# Tuning a minibinder against an AsnC family regulator

The target is an AsnC family transcriptional regulator from Paracoccus, or possibly one domain of it. Its binding site comprises a helical stretch, a following strand and nearby loops.

Target sequence: MHDATDRRILRHLLADPDAPNSDLAQRAGVTQASLWRRLDRMRATGIIAAIQGRIDWRALGYEVQVSLRFTLDKTDPRAFDDFIAAAREVPEVLEIQTFLGSVDLRLSVIARDMAHWQQIYRDRILRLPHVSDSDALMLVSTIKDSVELAL

The starting design is a 94-residue minibinder: DRPRDFEWRWSVLPDGIVLEEAVASDGRRHSMRYTYEQLRAWARSSRSEARRFAREGRLLSVLNVRGETFAVFQKRDEVFVMDPDEAAELLRER

The predicted pose of the binder on its target:
Amino acid sequence: MHDATDRRILRHLLADPDAPNSDLAQRAGVTQASLWRRLDRMRATGIIAAIQGRIDWRALGYEVQVSLRFTLDKTDPRAFDDFIAAAREVPEVLEIQTFLGSVDLRLSVIARDMAHWQQIYRDRILRLPHVSDSDALMLVSTIKDSVELAL
Amino acid sequence: DRPRDFEWRWSVLPDGIVLEEAVASDGRRHSMRYTYEQLRAWARSSRSEARRFAREGRLLSVLNVRGETFAVFQKRDEVFVMDPDEAAELLRER
């Protein structure tokens, strides 16, 4: 559970994740001791999942992004576990998500260029177990990329 | 499964979108779509390999996209795309 003070702390943290604790405490209107205890509690309870840098992979030369959608042959009860275990071994896979519906799983994949993507696709993706159908959706453009709602 | 375990099909959809499909003998299916720009980017990224292996590779498809002709080749488990500037010469030789 979180209160209005916790919410103020989160707003200022999101606005400047690199701010020293002294600055964050001042902006949120709390003592540094209170800030430290509240941050620690919010991390322990999972309200703060992580503080991470975001990398523009395109700026680092990763020019290809693919969203892969899979439908598995679910007659084997181990289908999801086998697929997920194999997918985790692919370094270029950044996200693995499961769904209820016509699509069972989605992977997010990055690659340096089309040749590298084709190598990943043919060497790793086609080898994933229990796949009955897949559809690889090449990213064309990103129109909005917001990671947060206003607090 | 390996790439050779699939029947590969290539088609050009409306607006010049290229559809690539891989179908196994038991009906398992993978598909992917490329824009014209992505197809050209693929051709550029594999240009040296295409030159090296095109005579030895198996021609999978000839694609007419936005009035340009691309050639798709396979050698073993590798696939490469030759852009129009070079495809015409090489296709005449084969």

All structures and binding effects described here are computed, not measured. Each round tests a binder mutation against the parent sequence, the best design so far.

## Strand 2 and the N-terminal loop

What does Glu20 to Gln, in strand 2, do? It is predicted to diminish binding. Glu20 forms a salt bridge with the target's Arg122, whereas neutral Gln only grazes the target's Gln118. The binder's Pro3 and Trp8 also lose their packing against Arg122, and new contacts there from its Asp77 apparently do not compensate. Glu20 stays.

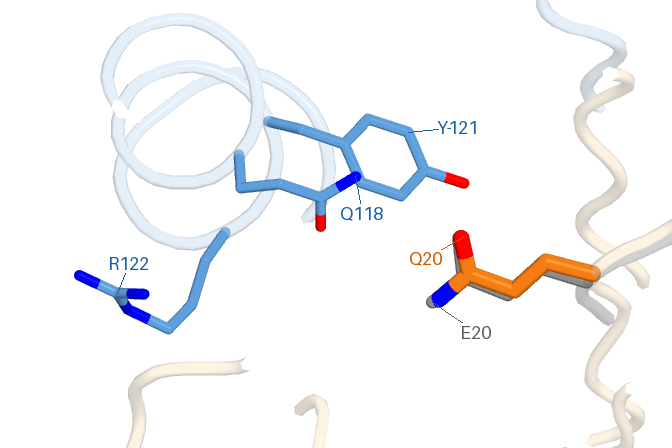
Glu20 to Gln, with the old side chain gray, the new one orange and the target's Gln118, Tyr121 and Arg122 blue. Only one of the repeated predictions is pictured each time, with dashes for its possible hydrogen bonds; the discussion ignores those that don't recur across predictions.

How does Asp1 to Leu, at the N-terminus, fare? Predicted affinity is essentially unchanged. Either residue merely brushes the target's Leu126 and Arg127, so this loop position probably contributes little. The parent sequence keeps Asp1.

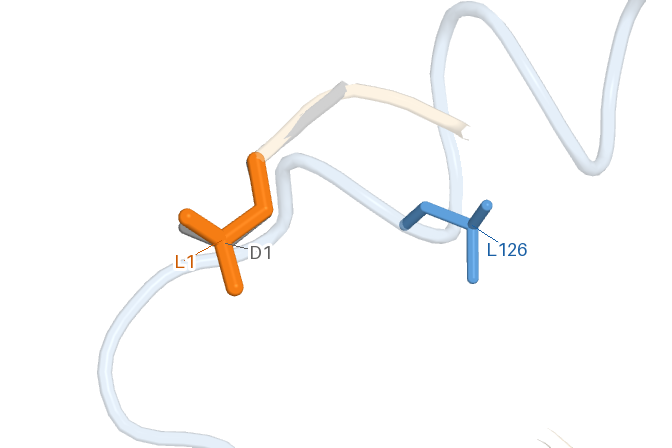
Asp1 to Leu near the target's Leu126.

## Strand 3 and its neighbor

Strand 3 pairs with the target's strand through backbone hydrogen bonds. What follows from Arg28 to Phe here? Predicted affinity decreases sharply. Arg28 lies against the target's Val131 and Ser132; Phe keeps Val131 but trades Ser132 for Ser134. The binder's His30 meanwhile loses its packing with the target's Leu126 and Val131, suggesting that the ring unsettles its neighbor. The mutation is dropped.

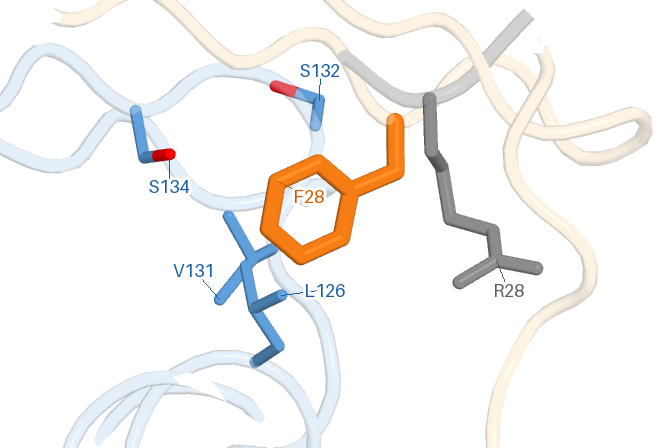
Arg28 to Phe beside the target's Leu126, Val131, Ser132 and Ser134.

And Arg28 to Ile? The predicted effect is strongly negative, and the binder can no longer be placed reliably on the target. With no contacts to compare, one can only infer that a branched hydrocarbon, like a ring, is a poor substitute for long, flexible, charged Arg, which remains.

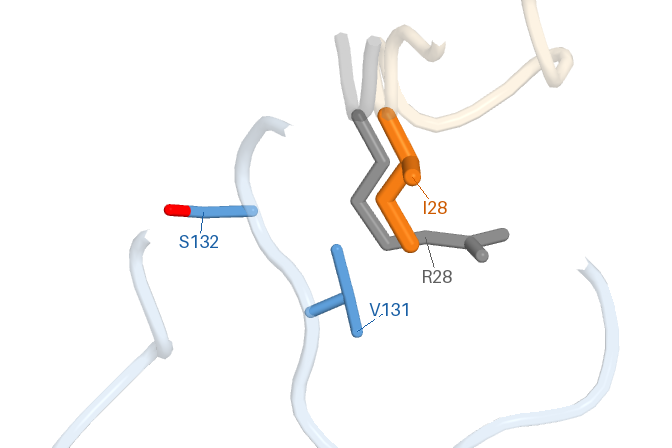
Arg28 to Ile beside the target's Val131 and Ser132.

What about Met32 to Gln, further along the strand? This mutation is expected to enhance affinity. Met32 rests against the target's Trp117, Tyr121, Ala136 and Met138. Gln retains the packing with Trp117, Tyr121 and Ala136 and adds a hydrogen bond to Trp117, while the binder's Tyr34 now reaches Met138. An amide of about Met's length probably suits the pocket because it both fills space and finds a polar partner. Gln32 enters the parent sequence.

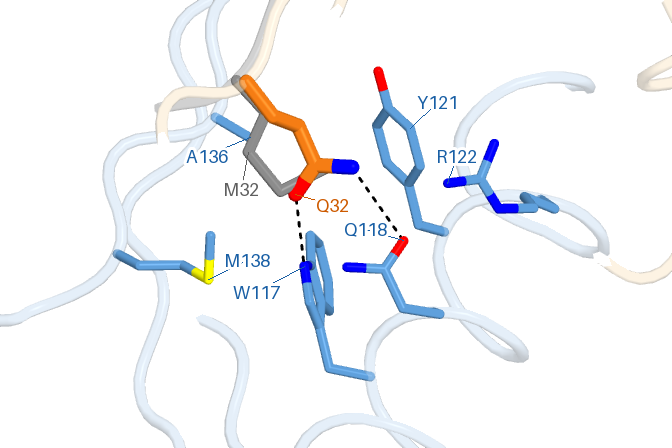
Met32 to Gln among the target's Trp117, Tyr121, Ala136 and Met138.

What is the effect of Gly27 to Asp, early in strand 3? It is predicted to diminish binding greatly. Gly27 only skims the target's Ser132, and the variant has no dependable docked arrangement, so contacts do not explain the loss. The backbone may need a conformation that Gly adopts more easily than Asp. Gly27 is kept.

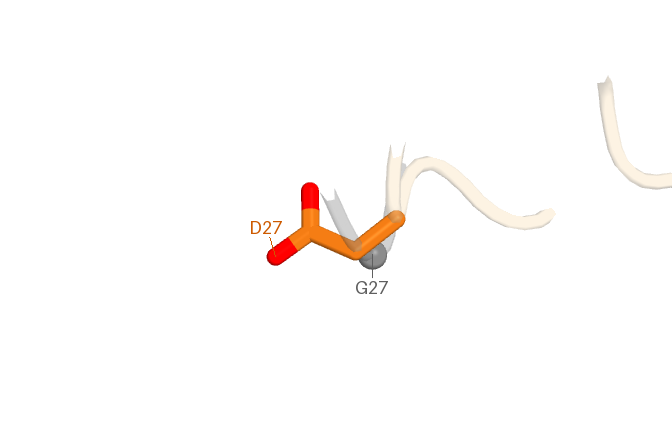
Gly27 to Asp, with no target residue close enough to be shown.

Back in strand 2, how does Glu20 to Lys compare? Predicted affinity decreases steeply, and no convincing complex emerges. Lys puts a positive charge where Glu pairs with the target's Arg122, presumably turning attraction into repulsion. Removing the charge hurts and reversing it hurts more, which argues for an acid here. Glu20 stays.

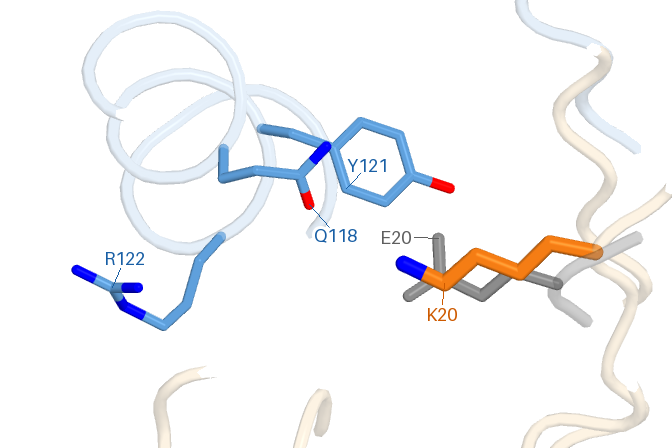
Glu20 to Lys near the target's Gln118, Tyr121 and Arg122.

What comes of His30 to Ser, in strand 3? The mutation is expected to reduce affinity severely. His30 sits against the target's Leu126, Val131 and Ser134, and hydrogen-bonds to Ser134. The variant's placement is uncertain, but Ser is likely too small to cover this largely nonpolar patch. It is not carried forward.

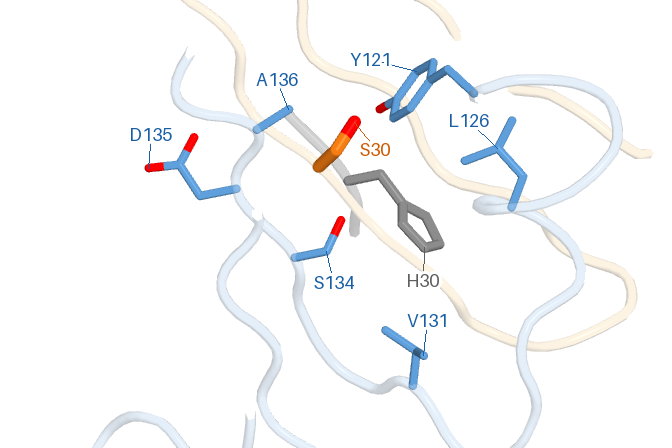
His30 to Ser, overlaid on the parent sequence's pose, near the target's Leu126, Val131 and Ser134.

And His30 to Phe? The predicted effect is positive. Phe covers the same target residues, Leu126, Val131 and Ser134, while giving up the hydrogen bond. Taken with the Ser result, this suggests that a ring's packing matters more here than polarity. Elsewhere, the binder's Asp77 gains a salt bridge with the target's Arg127, and its Pro3 shifts from the target's Arg122 to Leu126. Phe30 joins Gln32 in the parent sequence.

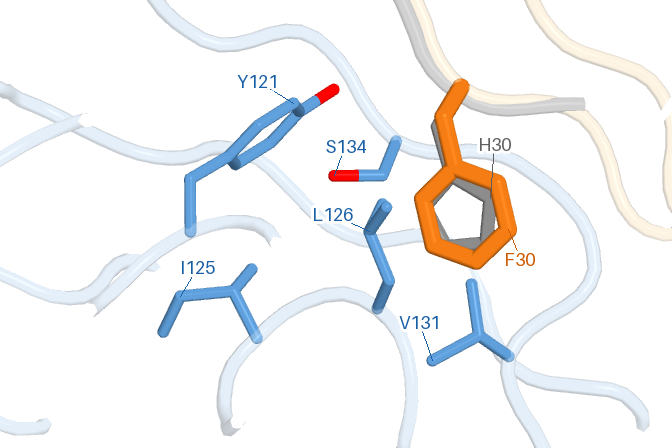
His30 to Phe among the target's Tyr121, Leu126, Val131 and Ser134.

What does Arg28 to Trp do on the same strand? Predicted affinity decreases by a wide margin. In the current parent sequence, Arg28 touches the target's Val131 and hydrogen-bonds to the backbone of its Leu126. Trp spreads over the target's Leu126, Val131, Asp133 and Ser134 and hydrogen-bonds to Ser134, but the bond to Leu126 goes, and the binder's Phe30 loses Val131. Extra contact apparently cannot replace Arg's slender shape and polar tip, so Arg28 is retained.

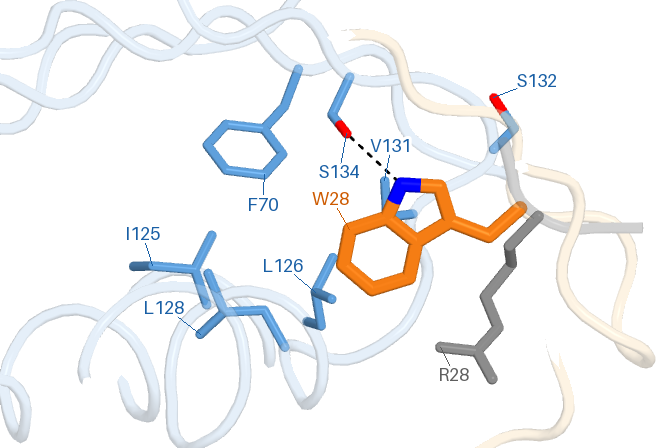
Arg28 to Trp near the target's Leu126, Val131, Ser132 and Ser134.

## Helix 1 and strand 6

How does Trp42 to Leu, in helix 1, turn out? It is predicted to diminish binding substantially. Both side chains meet the target's Met114 and Gln118, but with Leu the binder's Ser45 loses its contact with the target's Asp113 and its hydrogen bond to the Ala115 backbone. The binder's Gln38 and Ala41 now touch Met114, hinting that the helix resettles without the broad indole. Trp42 remains.

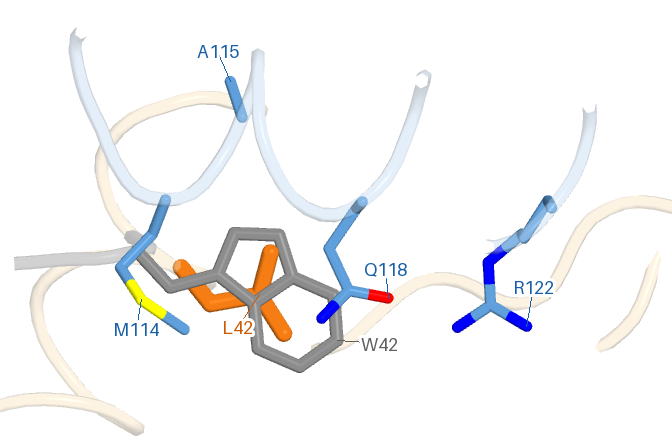
Trp42 to Leu beside the target's Met114, Ala115 and Gln118.

What about Glu78 to Leu, in strand 6? Predicted affinity holds about level. Neither residue contacts the target consistently, which probably explains why swapping a charge for a hydrocarbon matters so little. The parent sequence keeps Glu78.

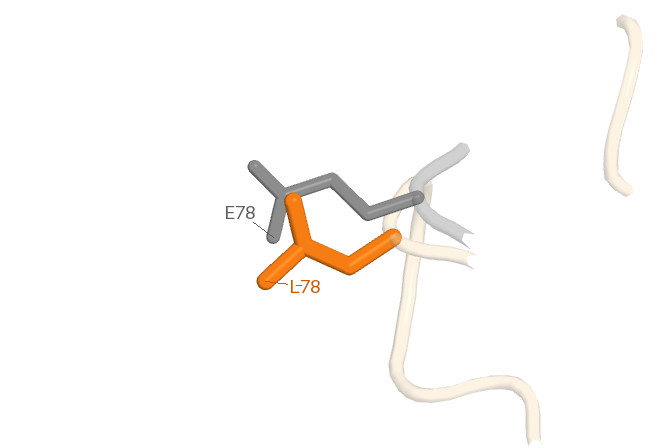
Glu78 to Leu, with no target residue near enough to appear.

## Along the paired strands

What results from Tyr34 to Asp, in strand 3? The predicted effect is heavily negative. Tyr34 nestles against the target's Met114 and Met138 and hydrogen-bonds to its Gln118. Asp scarcely reaches Met114, and the binder's Gln32 also loses contact with the target's Tyr121. A short, charged side chain seems ill suited to this methionine surface. Tyr34 stays.

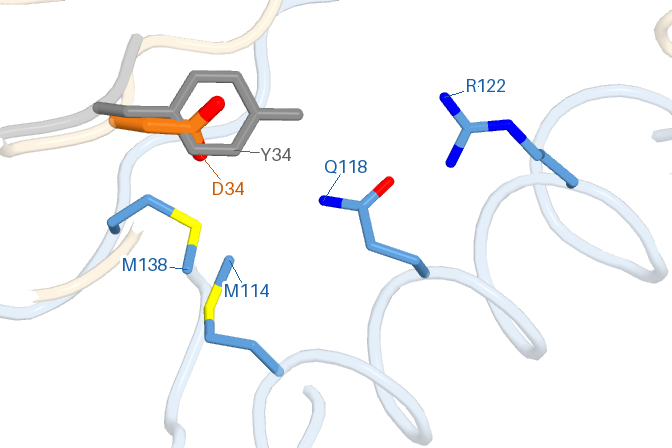
Tyr34 to Asp near the target's Met114, Gln118 and Met138.

How does Ser31 to Thr, midway along the strand, fare? It is expected to leave affinity much the same. Both residues form backbone hydrogen bonds with the target's Ser134 and Ala136 and also hydrogen-bond to its Asp135. Thr preserves the hydroxyl, and its extra methyl appears harmless. Ser31 is kept.

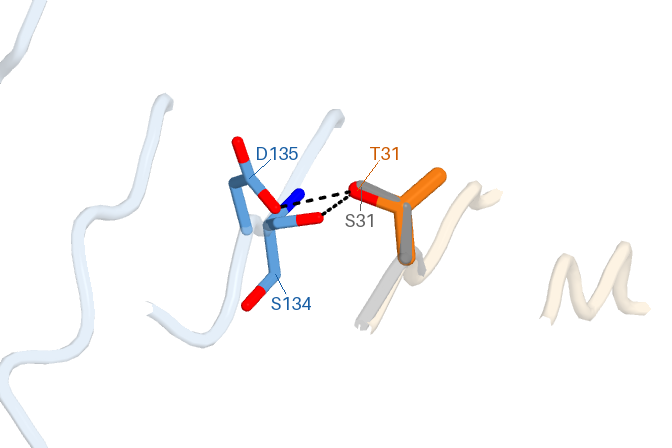
Ser31 to Thr beside the target's Ser134 and Asp135.

Next door, what does Gln32 to Trp do? It is expected to reduce affinity drastically. In the parent sequence, Gln32 hydrogen-bonds to the target's Trp117 and fits among Trp117, Tyr121, Ala136 and Met138. The variant yields no trustworthy bound structure; plausibly, a pocket that accommodates Met and Gln has no room for an indole. Gln32 remains.

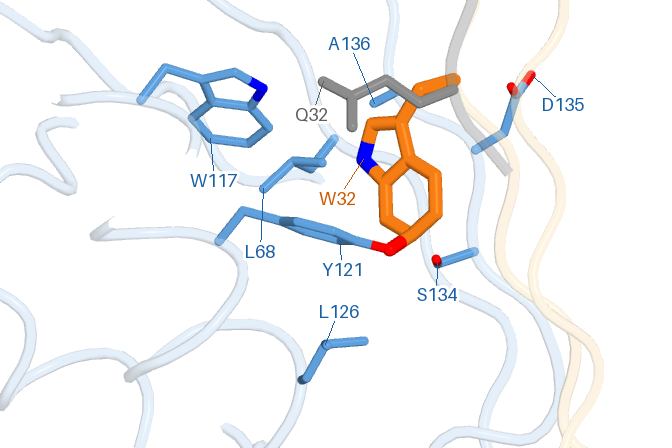
Gln32 to Trp among the target's Trp117, Tyr121, Leu126 and Ala136.

## The interface as a whole

The best design carries Met32 to Gln and His30 to Phe. It is predicted to bind far better than the starting design, with a confidently modelled interface.

Final sequence: DRPRDFEWRWSVLPDGIVLEEAVASDGRRFSQRYTYEQLRAWARSSRSEARRFAREGRLLSVLNVRGETFAVFQKRDEVFVMDPDEAAELLRER

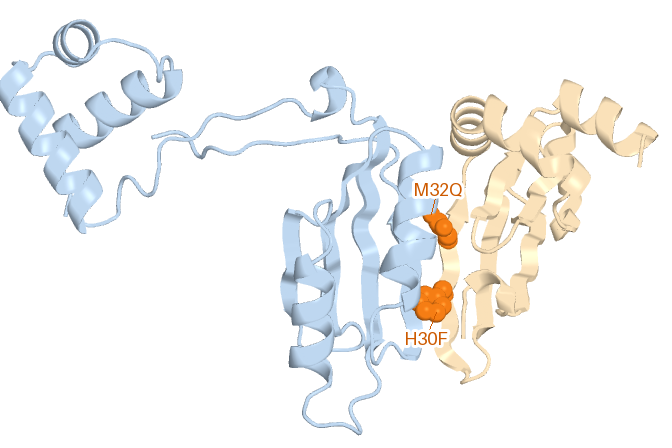
The final complex, with the target pale blue, the binder pale orange and the side chains that differ from the start as orange spheres.

The predictions favor a binder whose strand 3 pairs, through positions 29 and 31, with the target's Ser132, Ser134 and Ala136. Along that strand they favor Gly27, Arg28, a nonpolar ring at 30 over the target's Leu126 and Val131, and Ser or Thr at 31. Position 32 does best with a slim amide that hydrogen-bonds to the target's Trp117. The binder's large aromatics, Tyr34 and Trp42, cover the target's Met114 and Gln118, while an acid at 20 pairs with its Arg122.

The predictions disfavor removing or reversing that negative charge, putting Asp at 27, replacing Arg28 with a hydrophobic residue, enlarging position 32 to Trp, and shrinking the rings at 30, 34 or 42 to smaller side chains. Binder positions 1 and 78 make little contact and tolerate Leu with no predicted gain.